User: My target is elongation factor 1-beta from a Candidatus Aenigmatarchaeota archaeon, and my binder is a nanobody.

Target: MGQATVIVTYKITPEGLEVDIEKLKKALQKFKPQKLEIEPIAFGLNAIKMVKVLPEIEGEADKLAAEIEKLPGVQTVDIIEMTRGL

Starting design: QVQLVESGGGLVQAGGSLRLACIASGRTSRIVAMAWFRQAPGKEREFVAAIIISDGSKYYGESVKGRFTISRDNAKNTVYLQMNRLKPEDTAVYFCAADYDLDDSYDVDNREIFWGQGTQVTVSS

Predicted structure:
């Protein structure tokens, strides 16, 4: 029974094929995520799944999404899963 | 196997709109994603837009963002490209493409792209 936390999975969609997906992945490291995974999709397109444990505080997951959206080459950031941590 | 048939191309004035349709037939359950590409005379085929079948995620080429919208009719195996604020630079043959899962593994290394025959879009100034 620890600090109340949530495990948030973000799907980060690049602006298009011209975005350097490895450079974007490196830029995401500054948020200290638990996991970053490049997900090949189709037609040479990739997305990045980012798992981040956050305090269970209203607005924290959305604040991080907004910060990620500021990165060059990011089209959208979607929260695709949110589960309570321990 | 799948077959793709495009329609909706034509001649339009700059600033105008067109809506392309691509109807897929055959073993459409194996289609992972559908896309639009275009090719102008003397140029390489250029990515325009894609939609992922499983979750509806949409992707756009830099030159068409904010002007073009890809969409899908879930019931009809049909993908649309709504093209607004058309420019002469958008003149091209537009091709529908399907990313097809050859062995139902969903593995990106075991896929094939099927192409339609193309539909001409001409934007006059």
């Amino acid at each position: 029974m620890g600090q109340a936390t949530v495990i948030v999975t973000y799907k980060i969609t690049p602006e298009g094929l011209e975005v350097d997906i490895e450079k974007l992945k490196k830029a995401l490291q500054k948020f200290k995520p638990q996991k970053l995974e490049i997900e090949p999709i189709a037609f040479g397109l990739n997305a990045i799944k980012m798992v981040k444990v956050l305090p269970e505080i209203e607005g924290e997951a959305d604040k991080l999404a907004a910060e990620i959206e500021k990165l060059p080459g990011v089209q959208t950031v979607d929260i695709i899963e949110m589960t309570r941590g321990l | 196997q799948v077959q793709l048939v495009e329609s909706g191309g034509g001649l339009v004035q700059a600033g105008g709109s067109l809506r392309l349709a691509c109807i897929a037939s055959g073993r459409t359950s194996r289609i992972v994603a559908m896309a639009w590409f275009r090719q102008a005379p003397g140029k390489e085929r250029e990515f325009v837009a894609a939609i992922i079948i499983s979750d509806g995620s949409k992707y756009y080429g830099e030159s068409v963002k904010g002007r073009f919208t890809i969409s899908r009719d879930n019931a009809k195996n049909t993908v649309y490209l709504q093209m607004n604020r058309l420019k002469p630079e958008d003149t091209a043959v537009y091709f529908c493409a399907a990313d097809y899962d050859l062995d139902d593994s969903y593995d990106v290394d075991n896929r094939e792209i099927f192409w339609g025959q193309g539909t001409q879009v001409t934007v006059s100034s």

How does the nanobody sit?

Reply: It covers several target strands and neighbouring loops. Numbering each chain sequentially, binder residues A33, A35, F37, A97, D99 and I113 surround the target's F43, while CDR2 reaches target residues K11, T13, I41, L45 and Q75. All structures and binding effects here are computed, not measured.

User: The first trial is A33→D/I113→F. Both original binder residues lie against target F43. What happens?

Reply: Predicted binding is greatly reduced, and the nanobody has no reliable placement. A charge or extra bulk beside the F43 ring may be responsible.

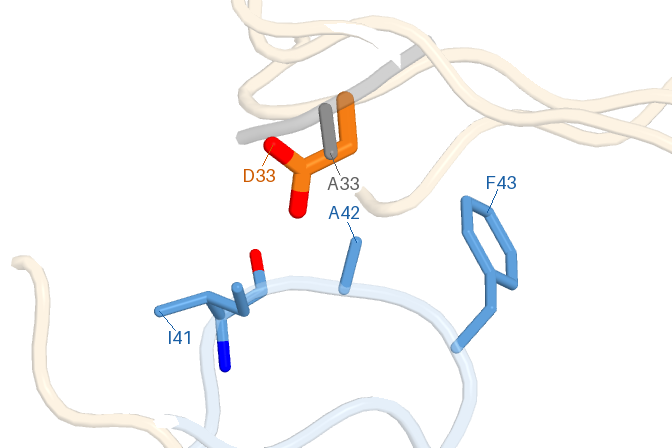
A33→D near target I41, A42 and F43, with the old side chain gray, the new one orange and target residues blue. In every panel, a dashed line is a polar contact in that particular model; a bond that most other predictions lack is treated as absent in the text.

User: What about I52→W/S57→Q in CDR2? I52 touches target I41, and S57 hydrogen-bonds to target K11.

Reply: It ranks lower. Its position is uncertain, though tryptophan may be too large for the space beside I41.

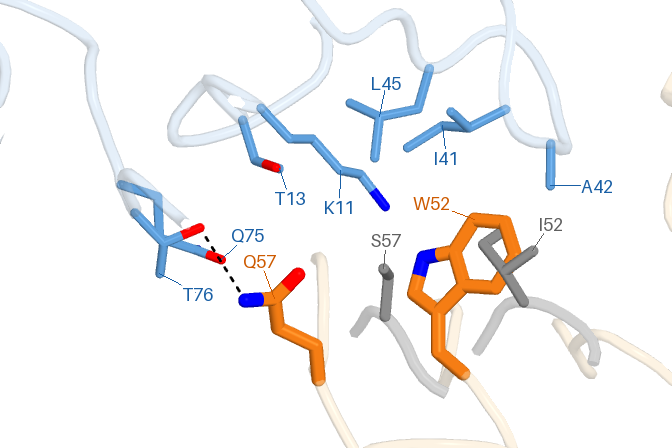
I52→W/S57→Q with target K11, T13 and I41.

User: And D55→Y/S57→D/A97→F? D55 forms a salt bridge with target K11, S57 bonds to the same lysine, and A97 meets target F43.

Reply: This is computed to be very unfavorable, with no dependable pose. Tyrosine cannot keep the salt bridge, and phenylalanine may fill the room F43 needs.

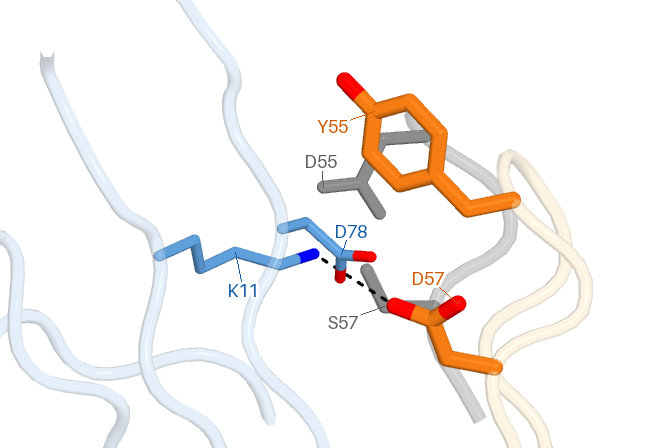
D55→Y and S57→D with target K11 and D78.

User: In CDR3, D99 touches target A42 and F43 and hydrogen-bonds to the F43 backbone, while V108 rests on target P40. What does D99→R/V108→E do?

Reply: Predicted binding is weaker. The new contacts are unresolved, but arginine probably cannot replace aspartate as a hydrogen-bond acceptor.

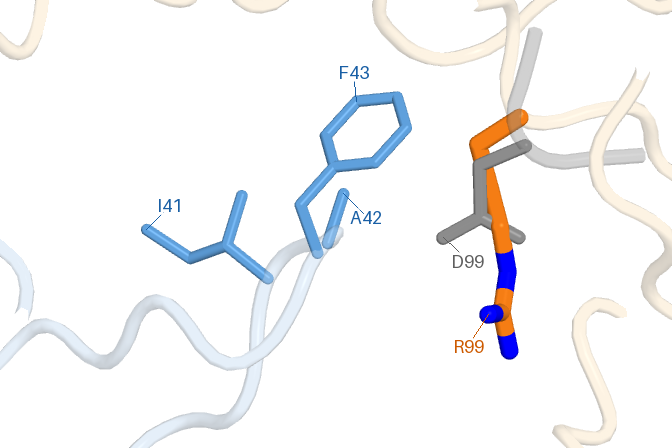
D99→R beside target I41, A42 and F43.

User: How about V32→M/A50→H/I52→M? V32 grazes target I41, I52 leans on it, and A50 lightly brushes target F43 and L45.

Reply: By the model, it is less likely to bind. No clear pose emerges; all three side chains grow, so crowding is plausible.

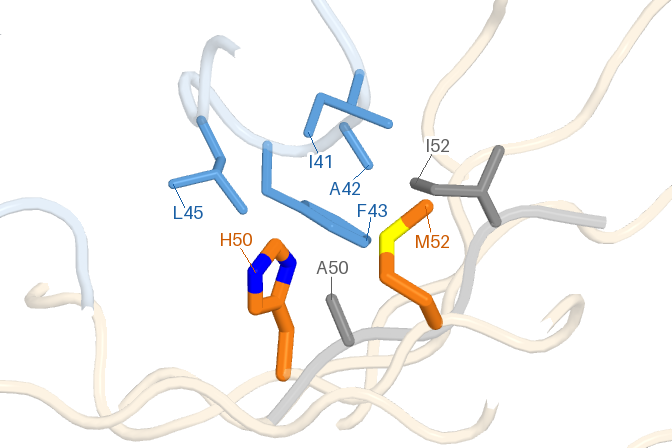
A50→H and I52→M with target I41, F43 and L45.

User: And V32→L/I52→V/V108→Y, where the first two adjoin target I41 and the third meets target P40?

Reply: Predicted binding is essentially unchanged, so the starting design remains the baseline. L32 makes no lasting contact, while V52 and Y108 keep their predecessors' partners, suggesting some tolerance for size at these positions.

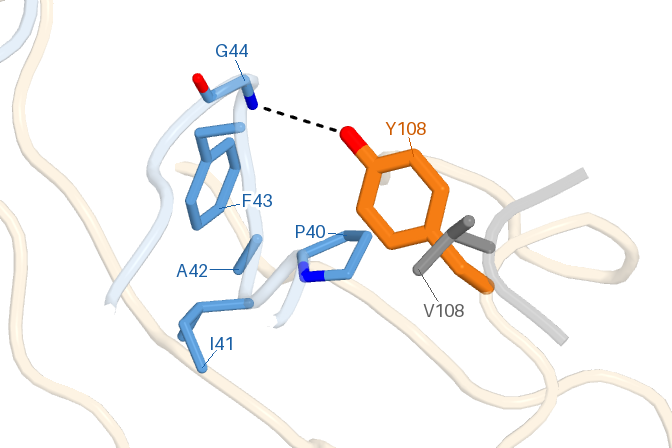
V108→Y beside target P40 through G44.

User: What about A35→I/D99→L? Both original residues contact target F43, with D99 also bonding to its backbone.

Reply: It ranks far lower and cannot be placed reliably. Leucine's side chain cannot hydrogen-bond, and isoleucine may intrude on the ring.

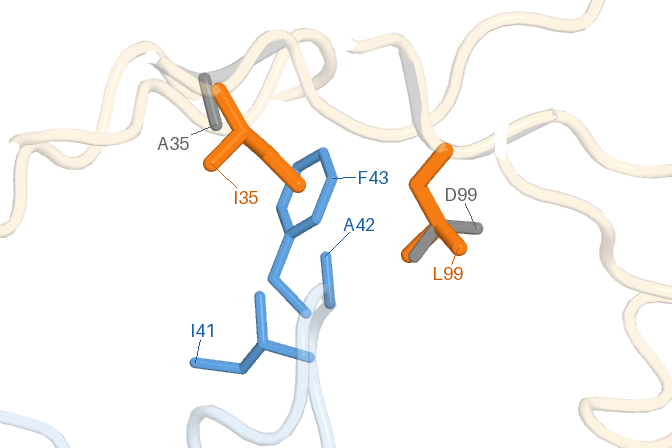
A35→I/D99→L overlaid on the baseline pose, with target I41, A42 and F43.

User: What does I52→V/S57→K do? I52 meets target I41, and S57 bonds to target K11.

Reply: Predicted binding is improved, and both substitutions enter the baseline. V52 still touches I41, while K57 lies along target T13 and T76 and forms a salt bridge with target D78. Lysine's reach and charge probably help, although it is not tested alone.

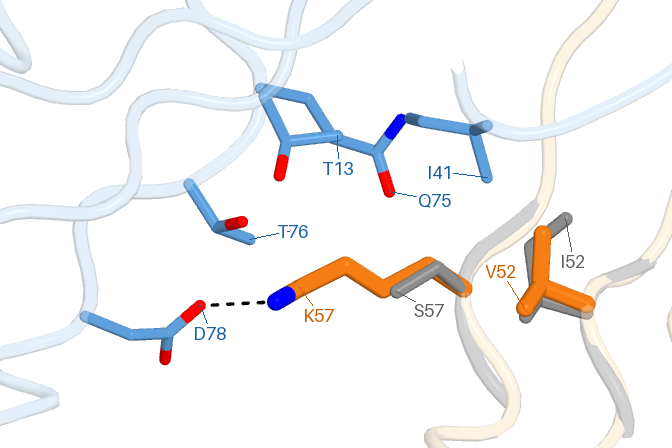
I52→V/S57→K, with the two binders overlaid, near target T13, I41, T76 and D78.

User: And M34→E/Y59→K? M34 skims target F43, and Y59 now contacts target T13, G16 and L45.

Reply: Predicted binding is much weaker, and the pose is uncertain. Lysine removes a broad aromatic surface, and position 34 usually points into a nanobody's core, where a charge could disturb the fold.

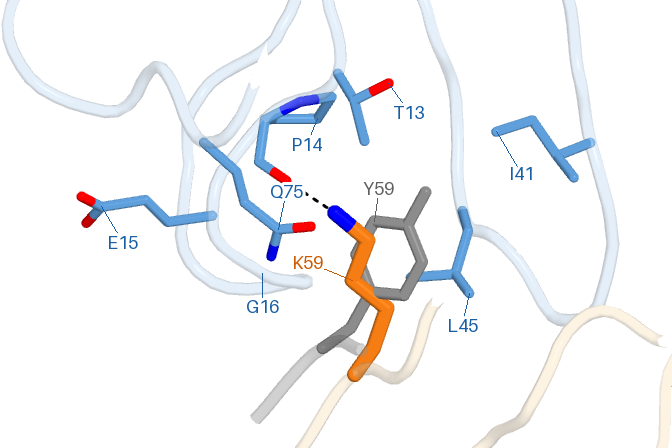
Y59→K with target T13, G16 and L45.

User: How does M34→F/A35→I/V108→T fare? M34 is marginal to target F43, A35 sits against it, and V108 touches target P40.

Reply: It is computed to be strongly unfavorable, without a trustworthy pose. Both variants containing A35→I fare badly, which suggests crowding near F43 without proving it.

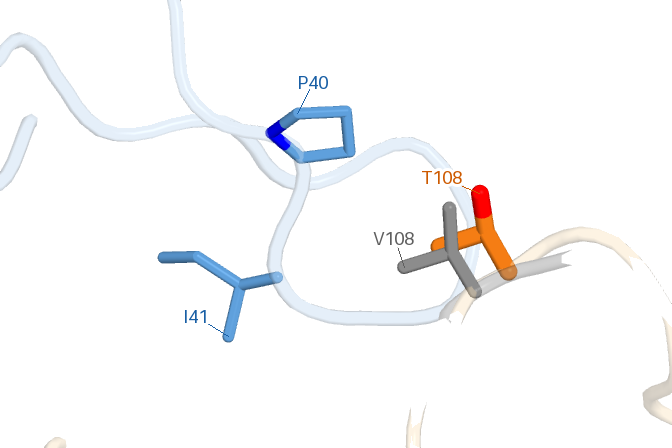
V108→T beside target P40 and I41.

User: What about M34→G/D55→G/D99→S? M34 and D55 only brush target F43 and K11, respectively, while D99 contacts target A42 and bonds to the F43 backbone.

Reply: Predicted binding is reduced. G34 still grazes F43, and G55 has no persistent partner. S99 touches F43 but loses A42 and the hydrogen bond, perhaps because serine is too short.

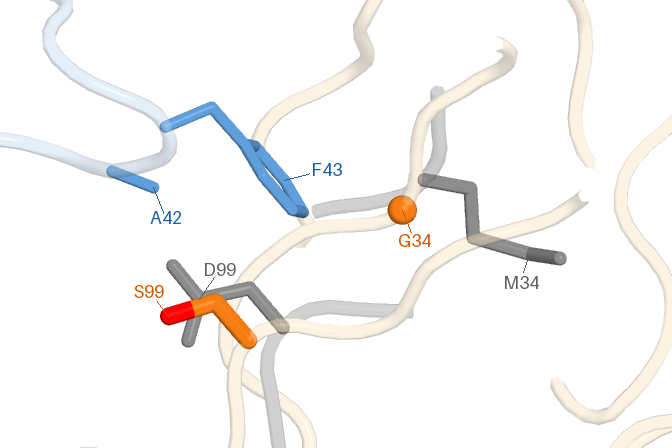
D99→S and M34→G with target A42 and F43.

User: And A33→H/I113→D, at two positions flanking target F43?

Reply: The model finds it far less likely to bind and gives no firm placement. Histidine may crowd the ring, while aspartate replaces a nonpolar neighbour with a charge.

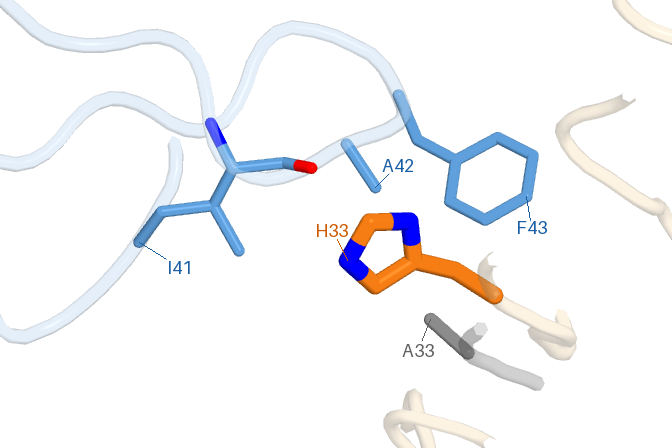
A33→H near target I41, A42 and F43.

User: What about A33→W/Y59→D? A33 adjoins target F43, and Y59 covers target T13, G16 and L45.

Reply: It ranks much lower, with its contacts unresolved. Every larger residue tried at 33 accompanies a large drop, though losing the ring at 59 could matter as much here.

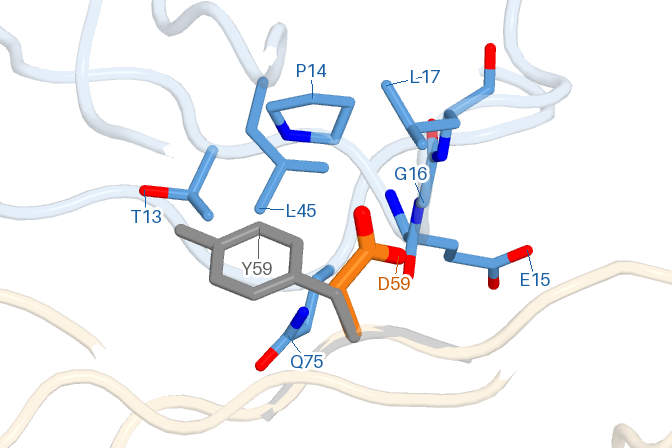
Y59→D overlaid on the baseline pose, with target T13, G16 and L45.

User: How about T28→N/Y59→W? T28 has no regular target partner, and Y59 has those same contacts.

Reply: Predicted binding is much stronger, and this becomes the baseline. N28 makes no stable contact, while W59 spreads over target G16, L17, A42 and L45. Its larger ring probably suits this mostly nonpolar patch. The gain comes despite losing three binder-to-target interactions: V52 with I41, the K65 salt bridge with E15, and the D99 hydrogen bond to F43.

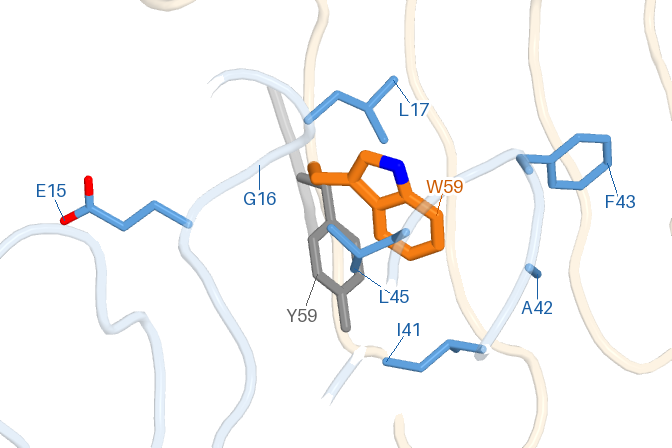
Y59→W with target G16, L17, A42 and L45.

User: And K58→S/D99→E/L102→D? K58's backbone hydrogen-bonds to target Q75, D99 touches target A42 and F43, and L102 has no consistent contact.

Reply: It ranks higher, so all three join the baseline. S58 keeps the backbone bond, and D102 gains no steady partner. E99 keeps both contacts and restores the hydrogen bond to the F43 backbone. Glutamate's extra reach may explain the gain, but its effect is not isolated.

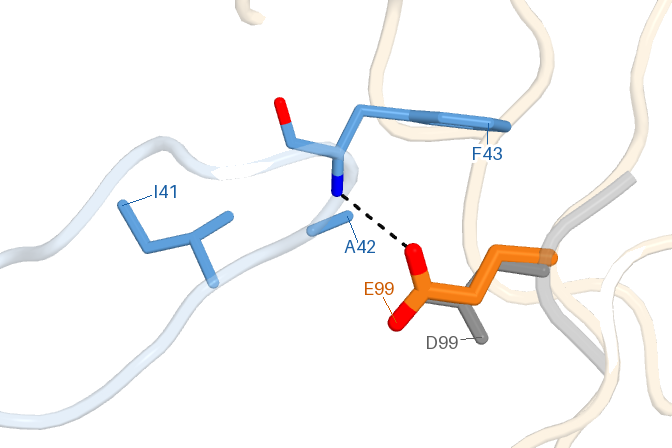
D99→E beside target I41, A42 and F43.

User: What does A50→V/S58→A do? A50 just reaches target F43, and S58 has that backbone bond to target Q75.

Reply: Predicted binding is sharply reduced. V50 presses against F43, and A58 loses the bond, only skimming Q75. Binder K57 leaves target T13 and T76, and binder W59 changes partners, so added bulk at 50 may displace CDR2.

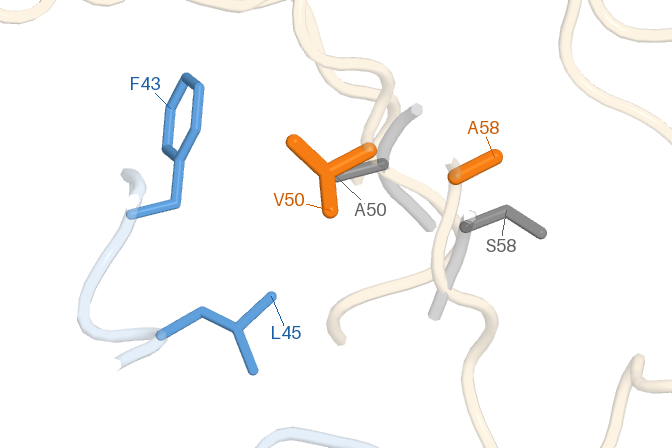
A50→V/S58→A with target F43 and L45.

User: And S58→L/E99→V? The original residues hydrogen-bond to target Q75 and F43, respectively.

Reply: This is computed to be highly unfavorable. L58 keeps its backbone bond, while V99 touches target A42 and F43 without a hydrogen bond. Binder W59 trades target L17 and A42 for T13 and P14. These changes apparently outweigh a regained salt bridge from binder D55 to target K11.

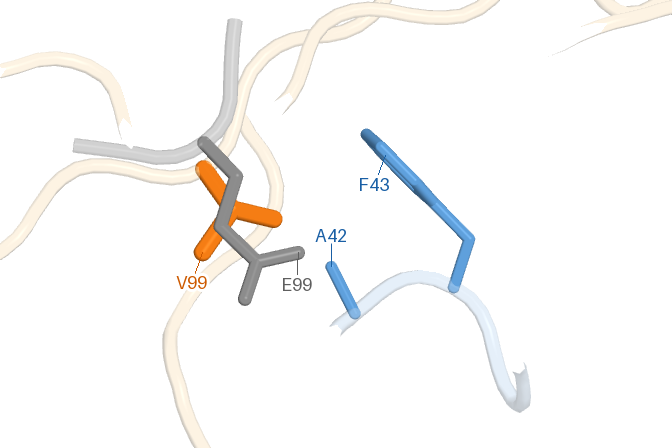
E99→V with target A42 and F43.

User: What about A50→P/S58→R, given A50's glancing contact with target F43 and S58's bond to target Q75?

Reply: It ranks far below the baseline. P50 meets target L45, and R58 merely brushes Q75. Binder K57 loses target T13, while binder W59 moves from target G16 and L17 to T13. Proline may distort the strand leading into CDR2.

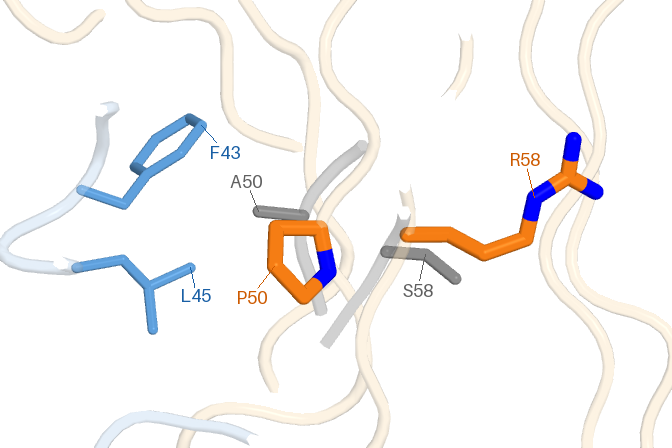
A50→P/S58→R with target F43 and L45.

User: Which design is best overall?

Reply: The one carrying T28→N/I52→V/S57→K/K58→S/Y59→W/D99→E/L102→D. It ranks far higher than the start, and its interface is predicted with confidence.

Its sequence is: QVQLVESGGGLVQAGGSLRLACIASGRNSRIVAMAWFRQAPGKEREFVAAIVISDGKSWYGESVKGRFTISRDNAKNTVYLQMNRLKPEDTAVYFCAAEYDDDDSYDVDNREIFWGQGTQVTVSS

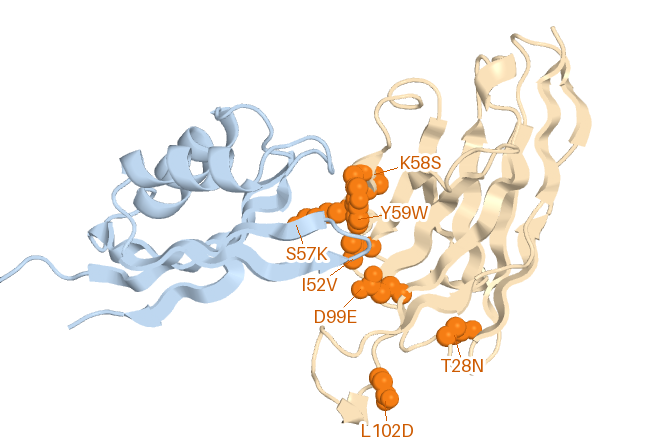
The final complex, with the target pale blue, the binder pale orange and side chains that differ from the start as orange spheres.

User: What does this target want from a binder?

Reply: The predictions favor a pocket for target F43, with small alanines at binder positions 33, 35 and 97 and nonpolar walls from F37 and I113. Beside it, they favor an acid at 99 that reaches the F43 backbone, while binder R111 bonds to the backbone of target I41.

In CDR2, they favor a large aromatic at 59 against target G16, L17, A42 and L45, lysine at 57 near target D78, and an intact backbone bond from 58 to target Q75. Valine at 52 and tyrosine at 108 appear tolerated.

They disfavor enlarging binder positions 33, 35, 50 or 97, replacing the ring at 59 with a charge, and removing the acid at 99. Because every trial combines substitutions, these preferences for individual positions remain inferences.